The target was the sulfur carrier protein ThiS from Gammaproteobacteria.

Target sequence: MDIIVNGKPHKTNEKCTISQLLADLGMHATHIAVEVNMTVVSRSQHSQFVLSQHDRVEIIQAVGGG

Starting minibinder sequence: SRARQVSFNSGGKEFLFFVEEDENGKLLEAVKIKKDENKPTILVYAEAGDYENAREYLNAVKEEFPDIDFSKVEKEFFQ

Modelled complex:
């Protein structure tokens, strides 16, 4: 399955979730935001959100904390 | 829960403001993102327990970034 991650082509398995993508990329930071097609997917949904062919994914790290 | 977001421009820069609240209006997650052309960055992140609700989060964000115009966020989220 072909997606775009941070502006770069990325191949992934069918039925790849956001959580799986983050793990595959070694992204373990506690404050990460993920946009799929310009819409933020809440952190509580990352394990349930299944990516689709040609999805545009932006993975964004926090610089501040609450 | 419900999630809301709004994109807006201020000072020639694009931002995204996102909040998620539970059924009682308690804040579960919030993010303010600066959308540079190729390098979006989280400016302020909040999780459950950091703020009571979206109003308190926005108030804190306004204090930290007094030069950013949040009028579209006010209109879309609170009016």
């Amino acid at each position: 399955m072909d997606i775009i991650v941070n502006g770069k082509p990325h191949k992934t398995n069918e039925k790849c979730t956001i959580s799986q993508l983050l793990a595959d990329l070694g992204m373990h930071a506690t404050h990460i935001a993920v946009e799929v097609n310009m819409t933020v997917v809440s952190r509580s949904q990352h394990s349930q959100f299944v990516l689709s062919q040609h999805d545009r994914v932006e993975i964004i790290q926090a610089v501040g904390g609450g | 829960s419900r999630a809301r977001q709004v994109s807006f421009n201020s000072g020639g820069k694009e931002f995204l403001f996102f909040v998620e609240e539970d059924e009682n209006g308690k804040l579960l997650e919030a993010v303010k993102i600066k959308k540079d052309e190729n390098k979006p960055t989280i400016l302020v992140y909040a999780e459950a327990g950091d703020y009571e609700n979206a109003r308190e989060y926005l108030n804190a964000v306004k204090e930290e970034f007094p030069d950013i115009d949040f009028s579209k966020v006010e209109k879309e989220f609170f009016q």

All structures and outcomes here were predicted by computation, and none was checked by experiment.

The first variant combined K35E, P40A and L43A. In a binder loop, Lys35 had formed a salt bridge with target Glu35 and Pro40 had rested on target Ile60, while Leu43 in strand 4 had no steady partner. Compared with the starting design, the variant showed a large loss of predicted affinity. It could not be placed reliably on the target. Turning a salt bridge into a pair of like charges was a plausible cause, though the swaps were not separated. The start remained the working design.

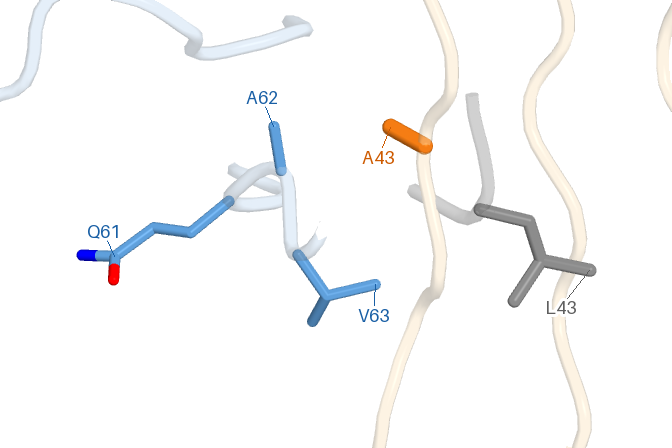
L43A laid onto the starting pose near target Gln61, Ala62 and Val63, with the old side chain gray, the new one orange and target residues blue. The close-ups each come from a single predicted structure, whose polar contacts are dashed; some don't hold up in repeat predictions, and the text doesn't count them.

Next came E29M and I33T in strand 3, with I42L in strand 4. Binder Glu29 had hydrogen-bonded to the backbone of target Arg43, and Ile33 had touched target Ile60. Ile42 had nestled among target Ile32, Ala33, Ile60, Gln61 and Ala62, pairing its backbone with that of Gln61. When these swaps entered the working design, predicted binding declined sharply. No dependable pose emerged. Disturbed hydrophobic packing or a lost hydrogen bond could each have been responsible.

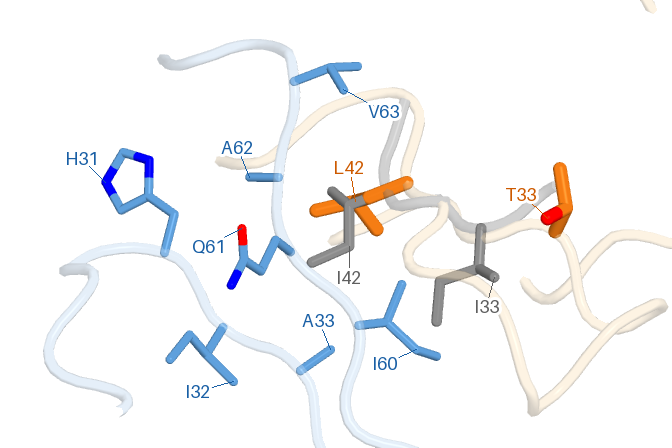
I42L and I33T laid onto the working design's pose, near target Ile32, Ala33, Ile60 and Gln61.

E37N removed the charge from a binder loop residue with no steady target contact. The predicted result for binding was parity with the working design. Asn37 found no partner either, and the swap was not kept.

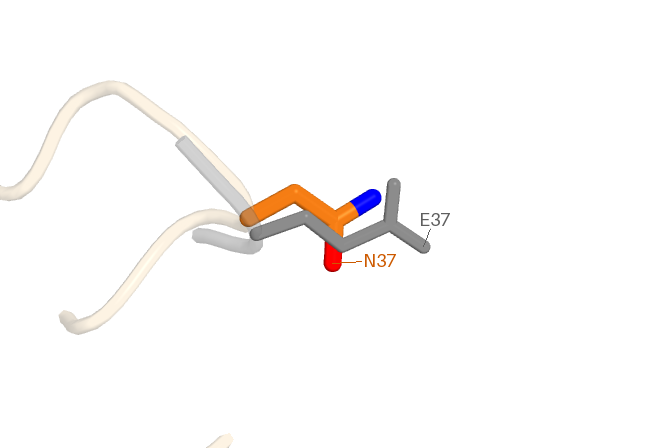
E37N, with no target residue close enough to draw.

E56D shortened an acidic side chain in the binder's helix 1, off the interface. This variant was predicted to bind about the same. Asp56 kept the charge and stayed clear of the target, and it was not adopted.

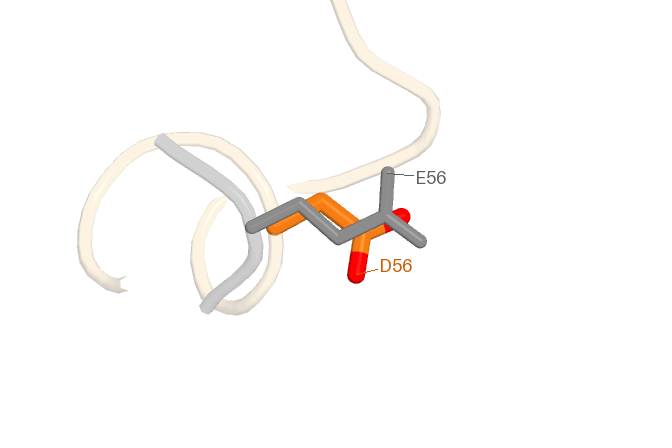
E56D, with no target residue within drawing range.

The binder was then altered by Q5I in strand 1, where Gln5 had hydrogen-bonded to the backbone of target Met38 and Val40 and leaned on Thr39. Its modelled grip was greatly loosened, and its placement became uncertain. An isoleucine side chain cannot form hydrogen bonds, so this stretch of target backbone probably needed the glutamine amide.

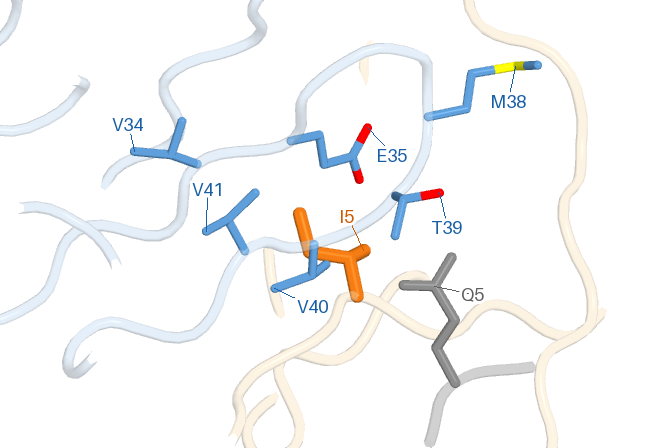
Q5I laid onto the working design's pose, beside target Met38, Thr39 and Val40.

F18V replaced a ring in binder strand 2 that had lain across target Val40 and Ser42. Relative to the working design, the variant showed a loss of predicted affinity. Val18 reached only target Val40, and binder Val31 came away from target Ala33. Binder Glu20 gained a hydrogen bond to target Ser42, and Glu47 a salt bridge with target Arg43, but these apparently could not make up for the ring's broad surface.

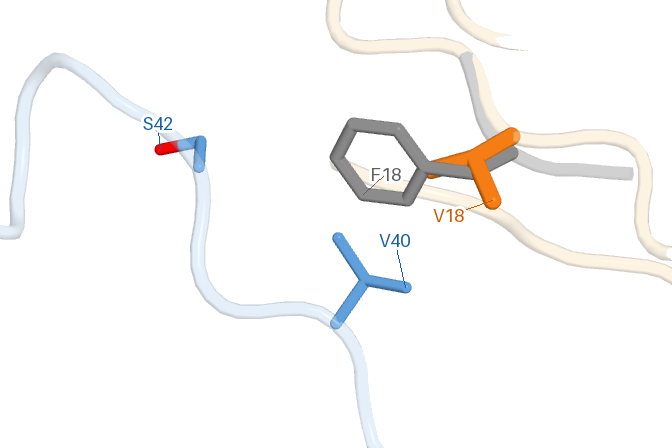
F18V beside target Val40 and Ser42.

F18E put an acid in place of that same ring over target Val40 and Ser42. With this swap in the working design, predicted binding declined steeply. There was no trustworthy pose to inspect. Besides losing the ring, the binder likely paid for bringing a charge against a nonpolar valine.

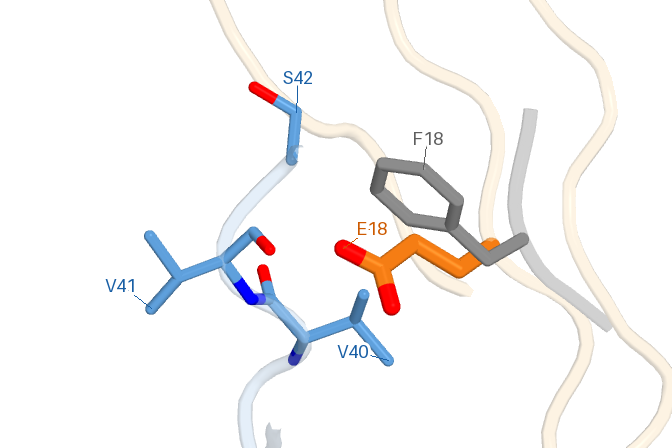
F18E laid onto the working design's pose, near target Val40, Val41 and Ser42.

A3S in strand 1, K26R in a loop and A30G in strand 3 changed binder residues that had no steady target contact. For binding, the computed result was a gain over the working design. The new residues also stayed off the target, while binder Glu47 acquired a hydrogen bond to target His31 and binder Val31 eased away from target Ala33. A small shift in seating may have helped, but no single swap could be credited. All three were carried forward.

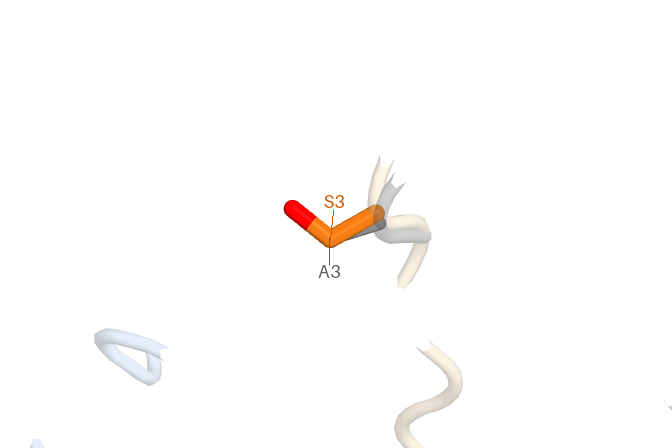
A3S, with no target residue near enough to show.

E20H, E29Q and L43F followed. Binder Glu20 in strand 2 had hydrogen-bonded to target Ser42 and Ser44, Glu29 had held the backbone of target Arg43, and Leu43 had grazed target Val63. This variant was predicted to bind far worse, with no reliable placement. Both acids may have been valuable as hydrogen-bond acceptors, although the bulkier binder Phe43 could also have interfered.

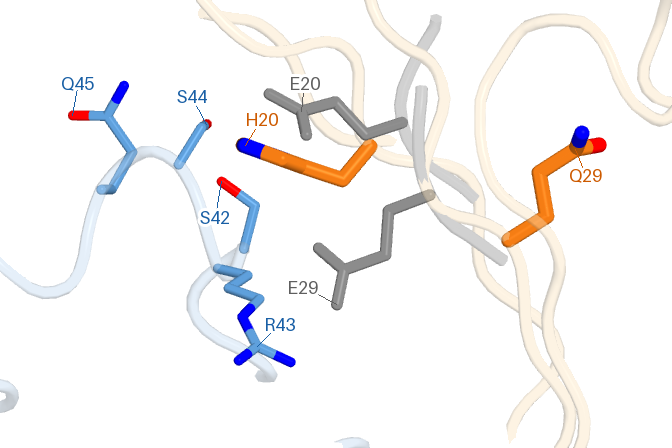
E20H and E29Q laid onto the working design's pose, near target Ser42, Arg43 and Ser44.

V31I enlarged a residue in binder strand 3 that had only brushed target Ala33. The predicted grip on the target tightened. Ile31 sat properly against that alanine, suggesting that the extra carbon filled a small nonpolar gap. This variant became the working design.

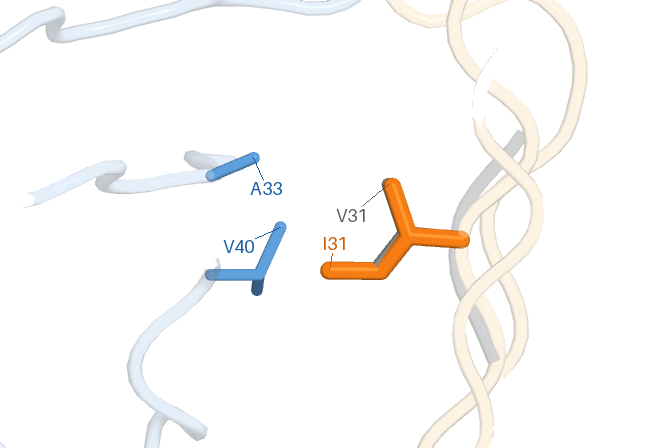
V31I beside target Ala33 and Val40.

L16T changed a leucine in binder strand 2 that had rested on target Val40. Against the working design, the variant showed essentially no change in predicted affinity. Thr16 only skimmed target Glu35 and Val40. Packing shifted elsewhere: binder Gln5 moved from target Thr39 to Val40, for example, and binder Thr41 replaced Pro40 against target Ile60. Gains and losses may have balanced, and Leu16 was retained.

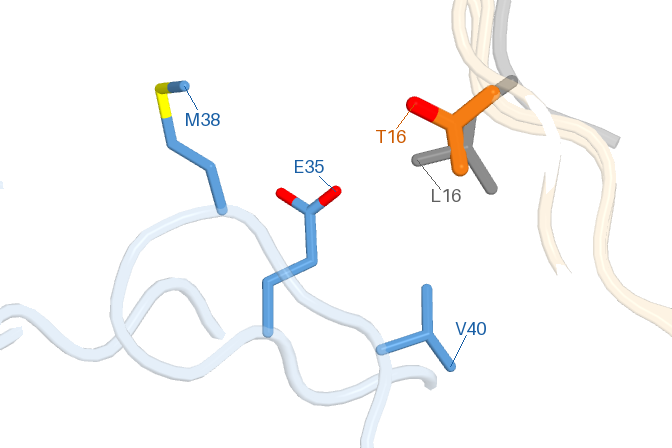
L16T near target Glu35, Met38 and Val40.

E20M replaced binder Glu20, which at this stage hydrogen-bonded to target Ser44. Once it was introduced, predicted binding fell a long way, and the complex had no well-defined arrangement. The target's serine hydroxyl probably called for a strong hydrogen-bond acceptor, a role that methionine fills poorly.

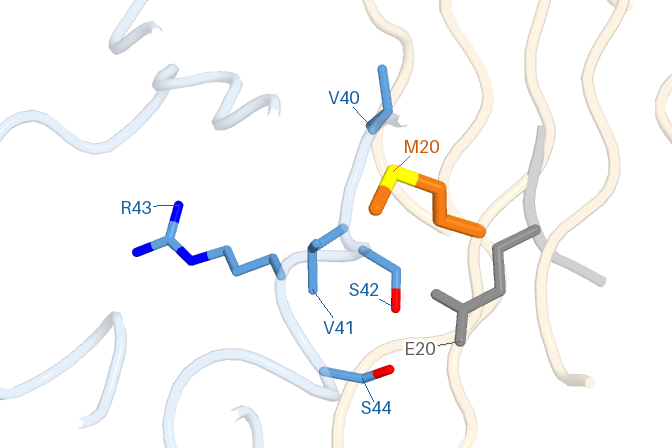
E20M laid onto the working design's pose, near target Ser42, Arg43 and Ser44.

K32L exchanged a lysine in binder strand 3 that had no lasting contact with the target. The outcome was a gain in predicted binding over the working design. Leu32 made no steady contact either, but binder Glu20 now lay against target Ser42. The contacts did not clearly explain the gain, though leucine may have steadied the strand between interface residues Ile31 and Ile33. The swap was kept.

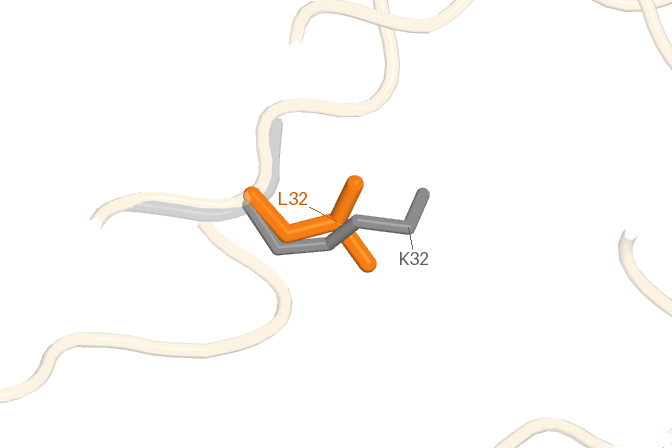
K32L, with no target residue close enough to draw.

L16T, P40K and V44A were tried together. Binder Leu16 had touched target Val40, Pro40 had touched target Ile60, and Val44 in strand 4 had no regular partner. The variant was expected to bind about as well as the working design. Lys40 kept the contact with target Ile60 and took over the salt bridge to target Glu35 from binder Lys35, so one ion pair seemingly stood in for another. Thr16 made only glancing contacts and Ala44 no steady ones. The swaps were set aside.

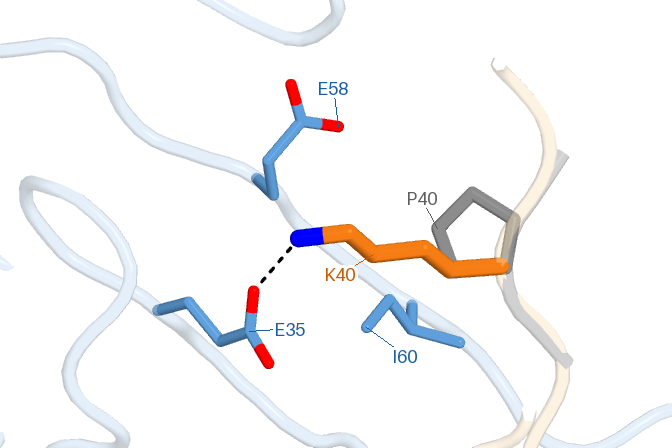
P40K near target Glu35, Glu58 and Ile60.

The binder was next altered by F18M, I33V and P40W. Phe18 had covered target Val40 and Ser42, while Ile33 and Pro40 had shared target Ile60. The modelled grip was much loosened. Yet all three new residues kept those partners, Trp40 also reached target Glu35 and Glu58, and binder Gln5 added packing against target Val40. The contacts did not account for the loss, and touching more of the target evidently did not ensure a better fit.

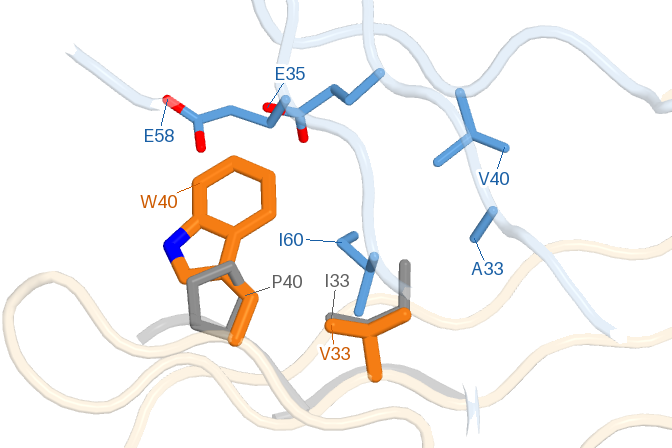
P40W and I33V near target Glu35, Glu58 and Ile60.

E14L and F15Y changed binder strand 2 residues without steady target contacts, while I31V trimmed the isoleucine resting on target Ala33. Compared with the working design, predicted affinity was about unchanged. Leu14 and Tyr15 stayed off the target, Val31 scarcely reached target Ala33, and binder Ile42 regained its backbone hydrogen bond with target Gln61, which had lapsed in the working design. Either the advantage of Ile31 depended on its surroundings or other changes offset its removal. Nothing was carried forward.

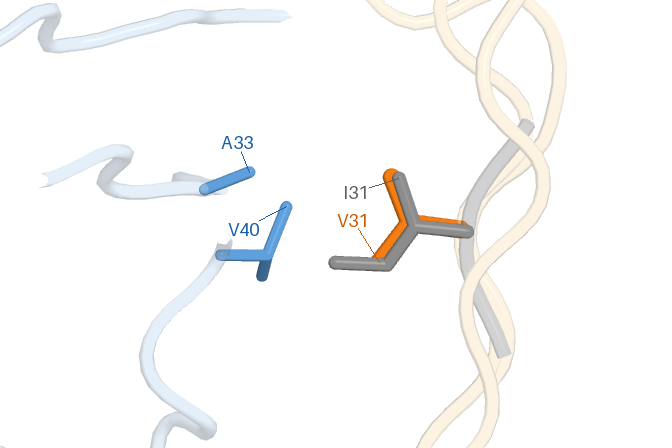
I31V beside target Ala33 and Val40.

E56D was tried again, with binder Glu56 still away from the interface. When it was introduced into the updated working design, predicted binding held steady. Asp56 again had no target partner, the likely reason it mattered so little, and the glutamate stayed.

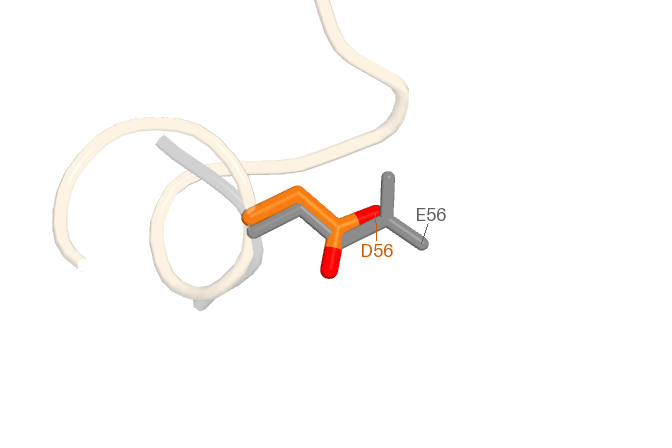
E56D, with no target residue near enough to show.

L16T, I31V and E47D came together. Binder Leu16 had met target Val40, Ile31 had met target Ala33, and Glu47 in strand 4 had hydrogen-bonded to target His31. Computed binding came out level with the working design. Asp47 preserved that hydrogen bond, while Thr16 and Val31 made only faint contacts. The backbone bond between binder Ile42 and target Gln61 returned, perhaps compensating for the thinner packing. The variant was not adopted.

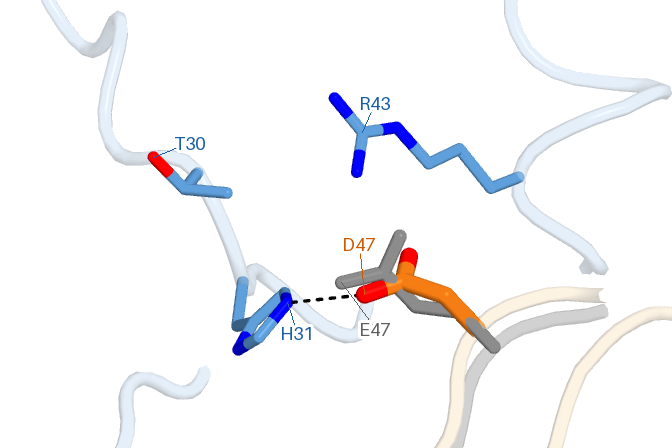
E47D near target Thr30, His31 and Arg43.

E64K reversed a charge in the binder's helix 1, at a position with no steady target contact. The predicted grip stayed much as it was. Lys64 did not engage the target either, which probably explained the indifference, and the swap was dropped.

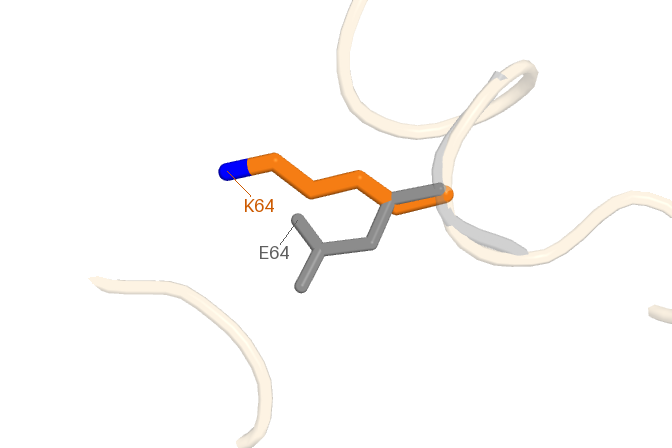
E64K, with no target residue within drawing range.

The best design overall carried A3S, K26R, A30G, V31I and K32L. It was predicted to bind far better than the start, with a confidently modelled interface.

Final sequence: SRSRQVSFNSGGKEFLFFVEEDENGRLLEGILIKKDENKPTILVYAEAGDYENAREYLNAVKEEFPDIDFSKVEKEFFQ

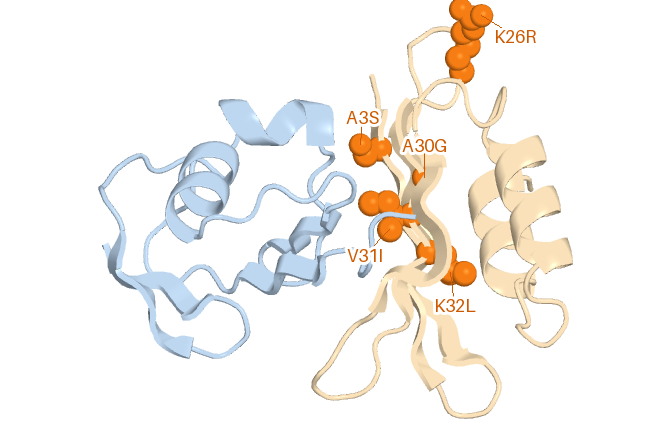
The whole final complex, with the target pale blue, the binder pale orange and the side chains that differ from the start as orange spheres.

The predictions favored a binder whose strands offered polar partners to the target's stretch from Met38 to Ser44. The clearest needs were an amide at binder position 5, for the backbone of target Met38 and Val40, and an acid at position 20, for target Ser42 and Ser44. Alongside them, position 18 did best with an aromatic ring over target Val40 and Ser42.

The favored design also kept binder Ile42 in the patch around target Ile32, Ala33 and Ile60, binder Ile33 and Pro40 against target Ile60, binder Glu29 at the backbone of target Arg43, and a lysine within reach of target Glu35. These positions were changed only in combinations, so their individual importance was less certain. Binder Tyr45, never varied, and an acid at position 47 met target His31. Isoleucine at binder position 31 helped when introduced alone, although valine was tolerated in later combinations, and position 16 accepted threonine.

The predictions argued against hydrophobic replacements for binder Gln5 or Glu20, a small or acidic residue at position 18, and several simultaneous changes around target Ile60. The helix swaps made little difference. Predicted gains came from leaving the polar anchors intact, filling out the packing against target Ala33, and changing residues that did not themselves touch the target, such as binder position 32.